Biochemist: The target is an HTH hxlR-type domain-containing protein, with this sequence: MKNAKQFRSTCPLARGLDILGDKWTLLILRDIHAFGKTTYKELSQMPEKIATNTLADRLEKLTSIGLLTKTRSTKNKLVFHYHCTEKAEDLVPMIESFSKWSLKYLCEESEHADFEQVMEPVNQH

The starting minibinder is: SSPRYQKLYNEAKDAYKQVLKDVKKNGEPSEKAVENLFEAFVKIAEELRGSKELQQKLLQAFMQIALTFPNLLRLARRLRKFIASQ

Co-folded model of the target and the binder:
């Protein structure tokens, strides 16, 4: 296996960044893990607006390095379903800690979701 | 909406207010506040049993909140699984 040749150094932090250190990888893992998205179409609809070629490239990379499984849909052979592996699930605590830091230092109170607004579709019935 | 639904809605709203207070004071919500919010949504999901459409709208509401508060990401998955088991 040539993993050491593809990493910048032996530092575990640096190796994590070599795999995870782009704008999209952790967001893709968020959407699959937390929001139950499994298809390219669902993932393409993330609010951060990932480009189609970027999403395709990242899904291929994440599958090749064992963070995602890719299986063909039995209902539509042009559709694949992606799921987190155990290796990817082990990243969830780190994603949460990273996001907590961002919430504390990079987010404003005015940007929080409004409860009445998010619940309005439920109340209409 | 039923009086029971309105009671549960208000409980969820109050739980969310506590999450916001925790974030303002401490930079992140407490584990107790996030668990209380989750439980309040579960109770609403149970009240909405019989309407898959409304349960899905409830899940979307929780997911929008979870985009803001990372402590809720695991709980969004739990709520999705709970609704799917109904």
């Amino acid at each position: 296996m040539k993993n050491a040749k593809q990493f910048r150094s032996t530092c575990p932090l640096a190796r994590g960044l070599d795999i995870l250190g782009d704008k999209w990888t952790l967001l893709i893992l968020r959407d699959i893990h937390a929001f139950g998205k499994t298809t390219y179409k669902e993932l393409s609809q993330m609010p951060e607006k990932i480009a189609t070629n970027t999403l395709a490239d990242r899904l291929e990379k994440l599958t090749s390095i064992g963070l995602l499984t890719k299986t063909r849909s039995t209902k539509n052979k042009l559709v694949f379903h992606y799921h987190c592996t155990e290796k990817a699930e082990d990243l969830v605590p780190m994603i949460e800690s990273f996001s907590k830091w961002s919430l504390k230092y990079l987010c404003e109170e005015s940007e929080h979701a409004d409860f009445e607004q998010v619940m309005e579709p439920v109340n209409q019935h | 909406s039923s009086p029971r639904y309105q009671k549960l809605y208000n409980e969820a709203k109050d739980a969310y207010k506590q999450v916001l207070k925790d974030v303002k004071k401490n930079g992140e919500p407490s584990e107790k506040a996030v668990e209380n919010l989750f439980e309040a949504f579960v109770k609403i999901a149970e009240e909405l049993r019989g309407s898959k459409e409304l349960q899905q709208k409830l899940l979307q509401a929780f997911m929008q909140i979870a985009l803001t508060f990372p402590n809720l990401l695991r709980l969004a998955r739990r709520l999705r699984k709970f609704i799917a088991s109904q």

Every structure and binding outcome here is computed, and none is measured.

Does the binder swap L58F do anything to binding at all?

Structural biologist: Not really, it's predicted to be neutral. L58, on the binder's third helix, rests against the target's M119 and V122, and phenylalanine keeps those partners. This hydrophobic patch seems to accept either side chain, so the starting design remains the running best.

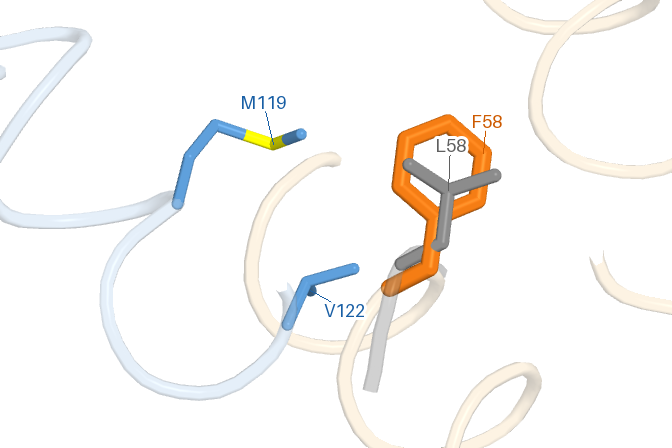
L58F beside target M119 and V122, with the old side chain gray, the new one orange and the target's residues blue. The close-ups each come from a single predicted structure, whose polar contacts are dashed; the description keeps to bonds found in a majority of the models.

Biochemist: Is the M63Q variant going to bind the target worse?

Structural biologist: No, better, according to the prediction. M63 on helix 3 lies against the target's F35. Glutamine keeps that contact and adds a hydrogen bond to the F35 backbone. Its amide probably explains the gain, even though binder E28 loses a salt bridge to target K100. M63Q joins the running best.

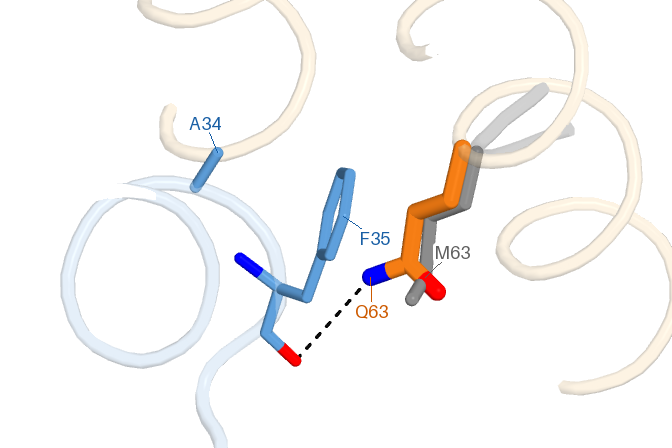
M63Q with target A34 and F35.

Biochemist: Might K13M make this a weaker binder?

Structural biologist: Not weaker, just equivalent, as modelled. K13 on helix 1 touches the target's F115 and forms a salt bridge with E116. Methionine keeps only the F115 contact, which suggests the charge pair adds little, although small shifts elsewhere could compensate. The running best keeps lysine.

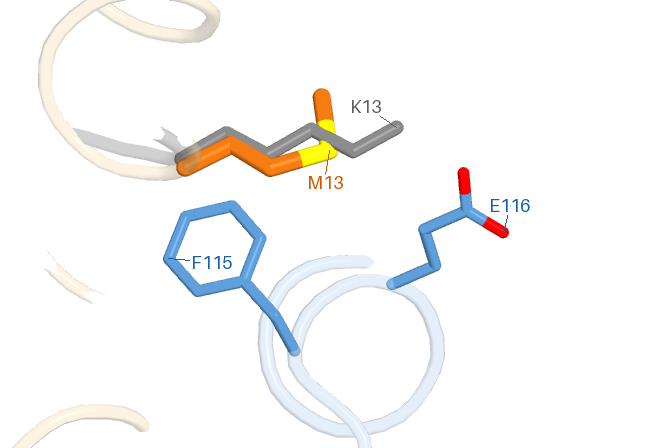
K13M with target F115 and E116.

Biochemist: How does A12F rate: better binder, worse binder, or equivalent?

Structural biologist: A worse binder, by prediction. A12 on helix 1 sits against the target's F115. Phenylalanine reaches M119 as well, but the binder's own F41 loses contact with both. The new ring seems to displace packing that is already in place, and the swap is dropped.

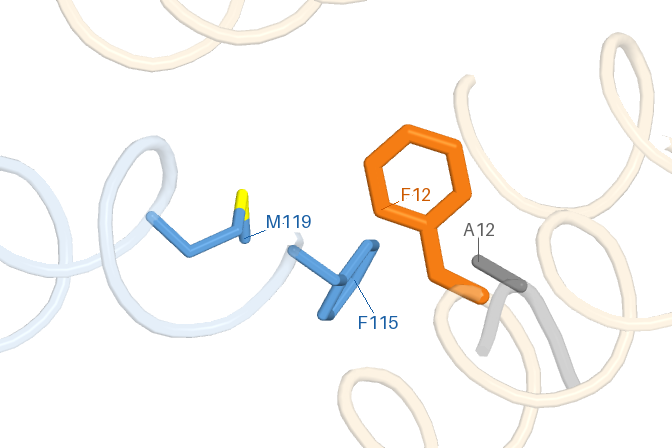
A12F with target F115 and M119.

Biochemist: Does the L67N variant hold on to the target more tightly?

Structural biologist: Seemingly not; its predicted grip loosens. L67 on helix 3 lies against the target's R30 and F35. Asparagine still touches F35, but trades the packing against R30 for a hydrogen bond. That bond apparently can't repay the loss of leucine's hydrophobic surface, so leucine stays.

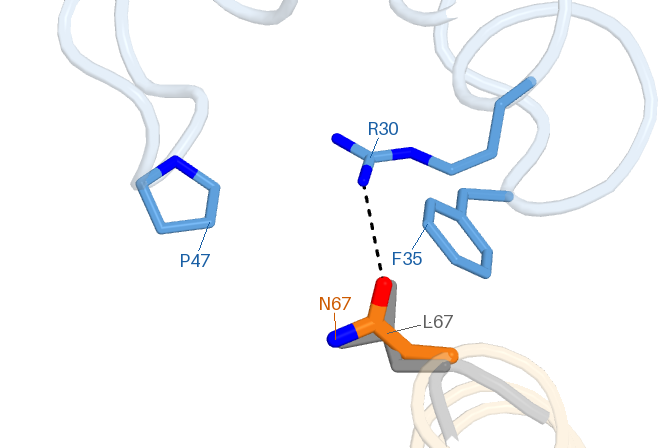
L67N with target R30, F35 and P47.

Biochemist: What is the binding consequence of N71D?

Structural biologist: Unaltered binding is predicted. N71 on helix 4 only grazes the target's K100, whereas aspartate forms a salt bridge with it. Pairing charges means taking some water away from them, which may cancel the benefit here. The running best is unchanged.

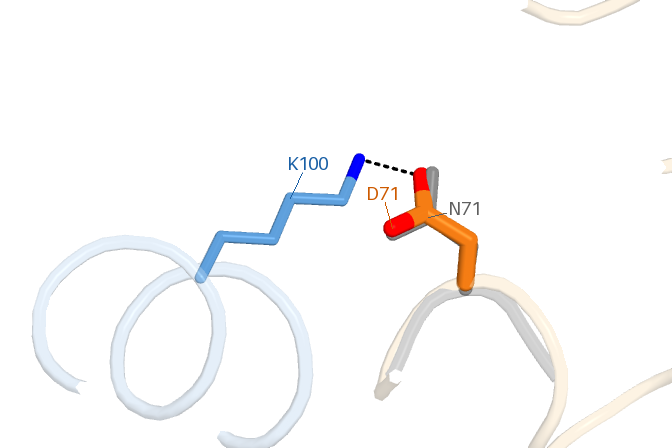
N71D with target K100.

Biochemist: Does R77K make any difference to binding?

Structural biologist: Not really, it's computed to be neutral. R77 on helix 4 touches the target's H33, hydrogen-bonds to its backbone and pairs with E89. Lysine loses the hydrogen bond but keeps the rest, so a long, positive side chain of either kind seems adequate. Arginine stays.

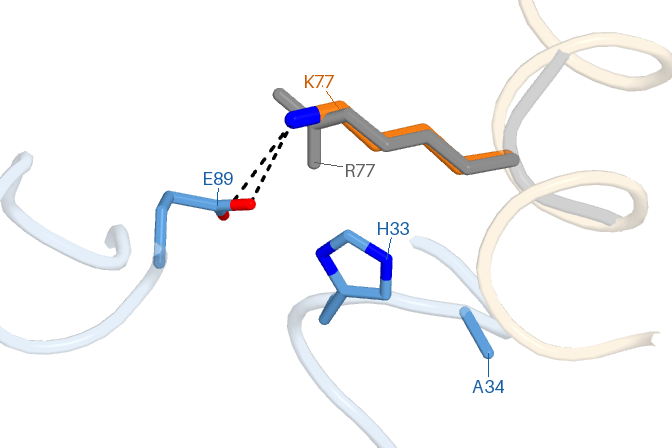
R77K with target H33, A34 and E89.

Biochemist: Will the T68Q variant bind worse?

Structural biologist: No, it's expected to bind better. T68 on helix 3 contacts only the target's H112. The longer glutamine touches H112 and A113 and hydrogen-bonds to the backbone of E111 and A113. Its amide likely helps by reaching main-chain groups that threonine doesn't engage here. Binder K24 also gains a salt bridge to target E109. The running best now carries M63Q and T68Q.

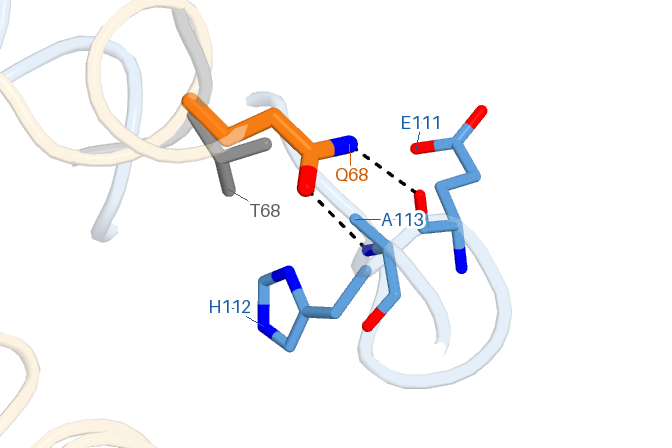
T68Q with target E111, H112 and A113.

Biochemist: Could you tell me whether A61W makes this a weaker binder?

Structural biologist: Yes, a far weaker one in the prediction. A61 on helix 3 sits against the target's V118, and tryptophan touches both V118 and M119. The contacts alone don't explain so large a drop. My inference is that the helix lies too close to the target to take such a bulky ring comfortably. Alanine stays.

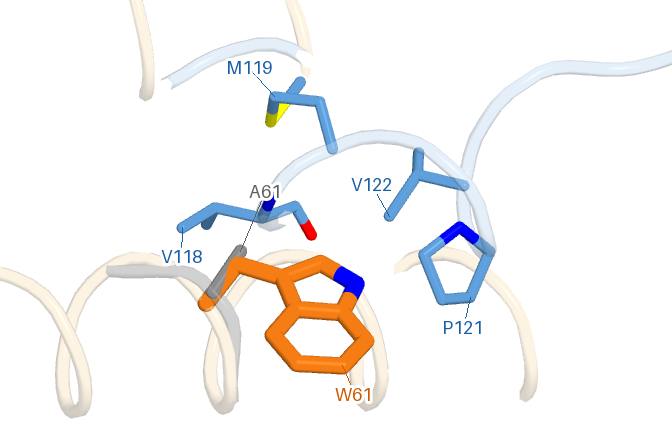
A61W with target V118, M119, P121 and V122.

Biochemist: And K24Y: better, worse, or equivalent?

Structural biologist: Worse, as modelled. K24 on helix 1 lies along the target's E109 and forms a salt bridge with it. Tyrosine remains in contact but has no positive charge to offer, which suggests this particular pairing is useful. The running best keeps K24.

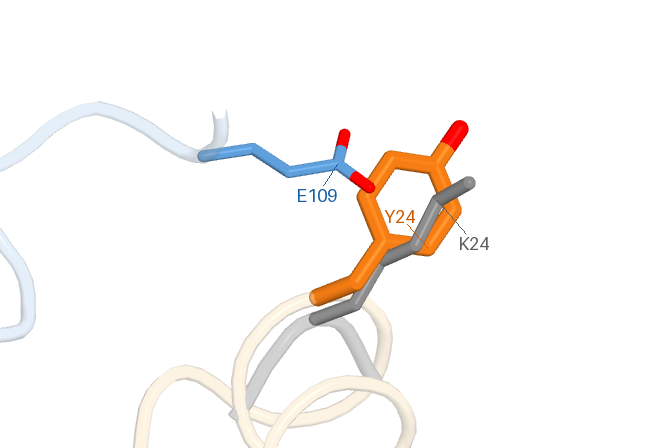
K24Y with target E109.

Biochemist: Does Y16A give a tighter hold on the target?

Structural biologist: Seemingly not; the computed hold loosens. Y16 on helix 1 lies against the target's A113 and F115 and hydrogen-bonds to the A113 backbone. Alanine retains only the F115 contact, and binder Q68 also loses its bond to target E111. Tyrosine stays, though this step can't separate the value of its ring from that of its hydroxyl.

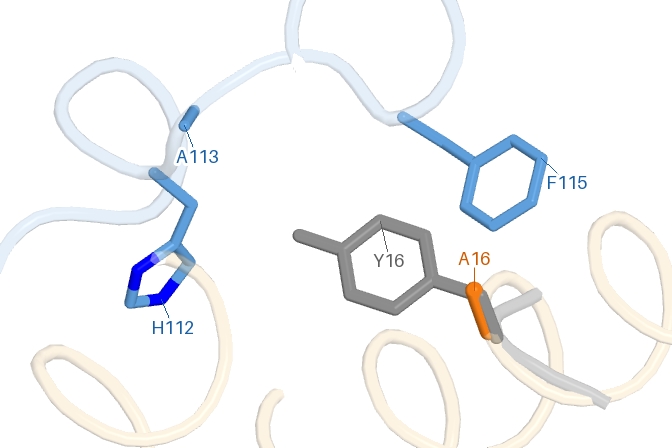
Y16A with target H112, A113 and F115.

Biochemist: Sum up what L73W does to binding.

Structural biologist: Enhanced binding is predicted. L73 on helix 4 touches the target's A34 and F35. Tryptophan keeps both and extends to R30, I95, E96 and S99. Its broad ring seems to fill the space between two helical stretches of the target, outweighing the loss of binder R74's salt bridge to target E96. L73W joins M63Q and T68Q in the running best.

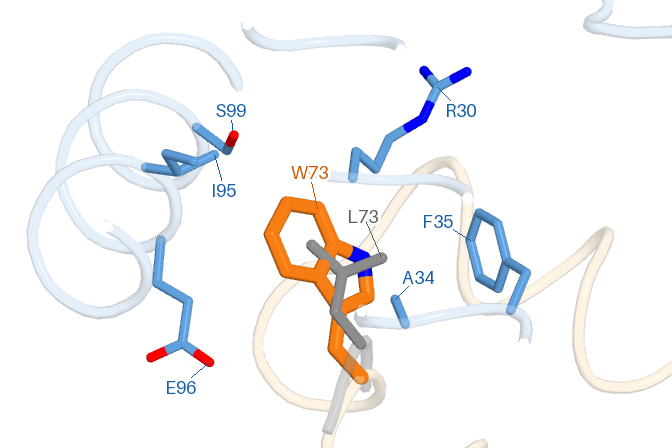
L73W with target R30, A34, F35, I95, E96 and S99.

Biochemist: Does K13L affect binding at all?

Structural biologist: Not really, the prediction is neutral. Leucine keeps the contact with the target's F115 and gives up the salt bridge to E116, much as methionine does. The charge again looks dispensable, but with nothing gained, the swap isn't carried forward.

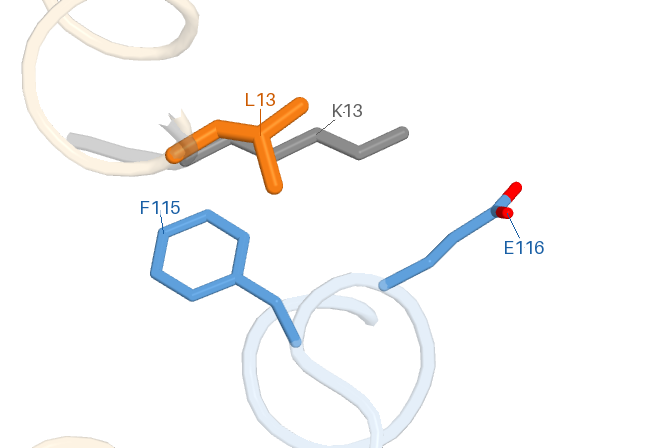
K13L with target F115 and E116.

Biochemist: Is A66L going to bind the target worse?

Structural biologist: Yes, far worse, by prediction. A66 on helix 3 just brushes the target's F35, and leucine finds no stable partner on the target. Elsewhere, binder Q68 loses its bond to target E111, and binder F69 and W73 lose touch with target L103 and E96 respectively, while other contacts appear. The damage may be indirect, with the extra bulk disturbing how the binder's helices fit together. Alanine stays.

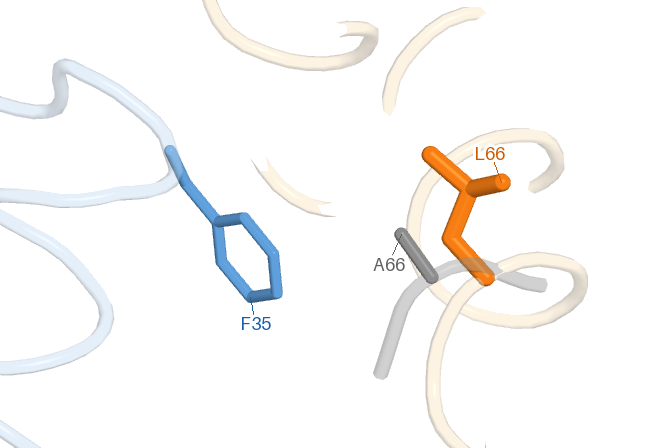
A66L with target F35.

Biochemist: I wonder whether P70A weakens the binder.

Structural biologist: It's predicted to be no weaker, just equivalent. P70, at the start of helix 4, touches the target's S99 and K100, while alanine touches E96 and K100. The proline ring doesn't appear essential, and the running best stands.

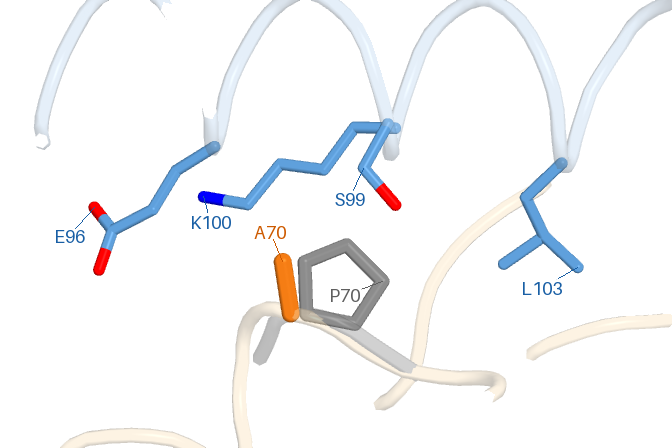
P70A with target E96, S99, K100 and L103.

Biochemist: Is K13R a better binder, a worse one, or equivalent?

Structural biologist: Equivalent, as computed. Arginine still lies against the target's F115 but, despite its positive charge, doesn't reproduce lysine's salt bridge with E116. That fits the earlier swaps here, and lysine stays.

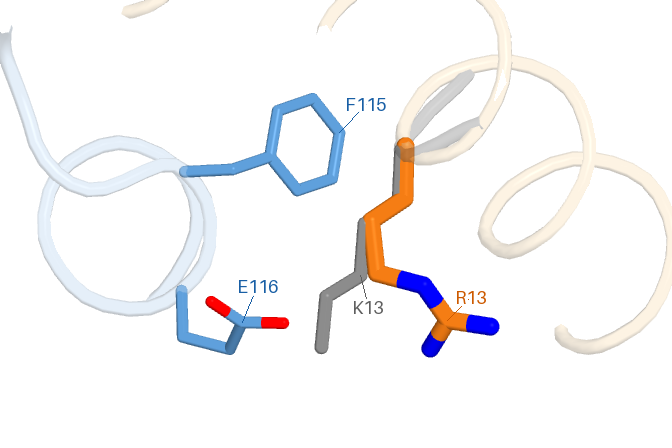
K13R with target F115 and E116.

Biochemist: Does the Q63Y variant grip the target more tightly?

Structural biologist: Seemingly not; its modelled grip stays similar. Tyrosine, like glutamine, touches the target's F35 and hydrogen-bonds to its backbone. These very different side chains share a bond that methionine lacks, which supports the idea that the bond is what counts. The running best keeps glutamine.

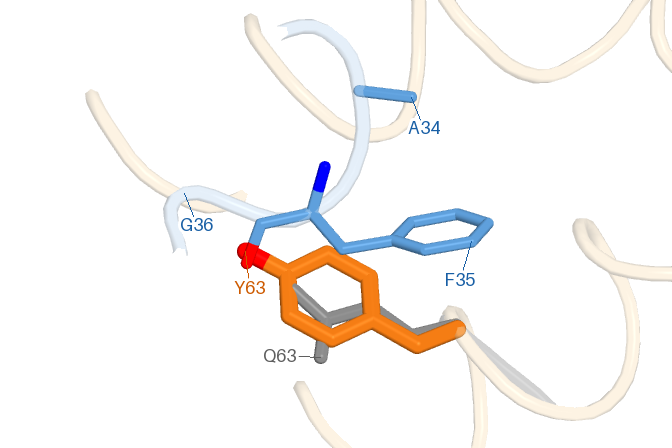
Q63Y with target A34, F35 and G36.

Biochemist: What does W73I mean for binding?

Structural biologist: Greatly reduced binding is predicted. Tryptophan spans the target from R30, A34 and F35 across to I95, E96 and S99, whereas isoleucine only skims H33, A34 and E96. Binder Q63 also loses its bond to the target's F35 backbone. Isoleucine, like leucine, is hydrophobic but presumably too small to bridge the gap. Tryptophan stays.

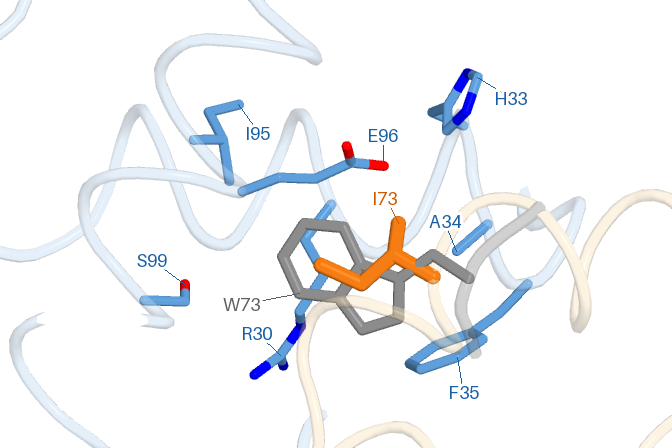
W73I with target R30, H33, A34, F35, I95, E96 and S99.

Biochemist: Does K13D do anything to binding?

Structural biologist: Not really, it's expected to be neutral. Aspartate keeps touching the target's F115 and loses the salt bridge to E116. Even reversing the charge is tolerated, so this position seems to contribute little through electrostatics. The running best is unchanged.

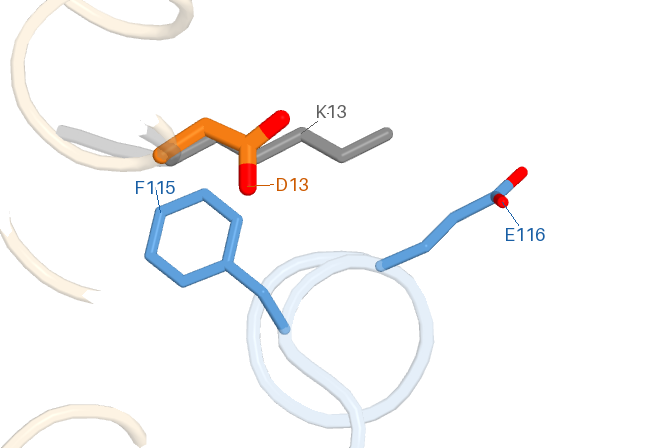
K13D with target F115 and E116.

Biochemist: Which design comes out best overall?

Structural biologist: The one carrying M63Q, T68Q and L73W. It is predicted to bind far better than the starting design, with a confidently modelled interface. Its sequence is: SSPRYQKLYNEAKDAYKQVLKDVKKNGEPSEKAVENLFEAFVKIAEELRGSKELQQKLLQAFQQIALQFPNLWRLARRLRKFIASQ

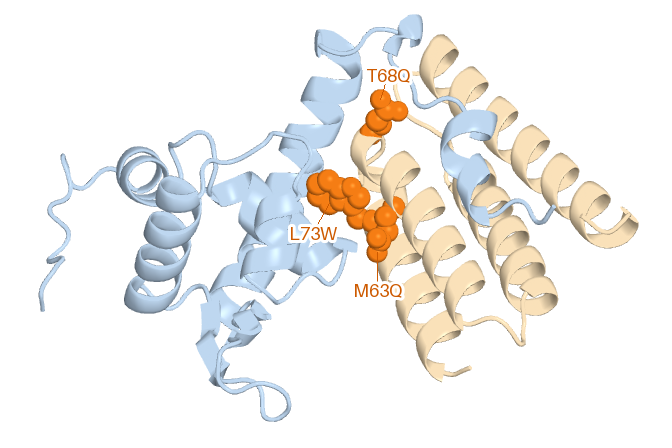
The whole final complex, with the target pale blue, the binder pale orange and the side chains changed by M63Q, T68Q and L73W as orange spheres.

Biochemist: So what does this target want from a binder?

Structural biologist: The predictions favor covering two regions. Around the target's F35, they favor a large aromatic at binder position 73, where tryptophan reaches across to I95, E96 and S99. Alongside it belong a hydrophobic leucine at 67 and a side chain at 63, glutamine or tyrosine, that can hydrogen-bond to the target's backbone.

Along the target's stretch from E109 to V122, they favor binder Q68 and Y16, which both combine packing with backbone hydrogen bonds, and a positive charge at 24 facing target E109. Other salt bridges look less valuable: removing the one at binder position 13 or adding one at 71 changes little. Binder positions 58, 70 and 77 also tolerate the swaps tried.

The predictions disfavor bulk in place of the binder's alanines at 12 and especially 61 and 66, even where it adds contacts. They also warn against shrinking 16 or 73, putting a short polar residue at 67, or trading the lysine at 24 for an uncharged ring.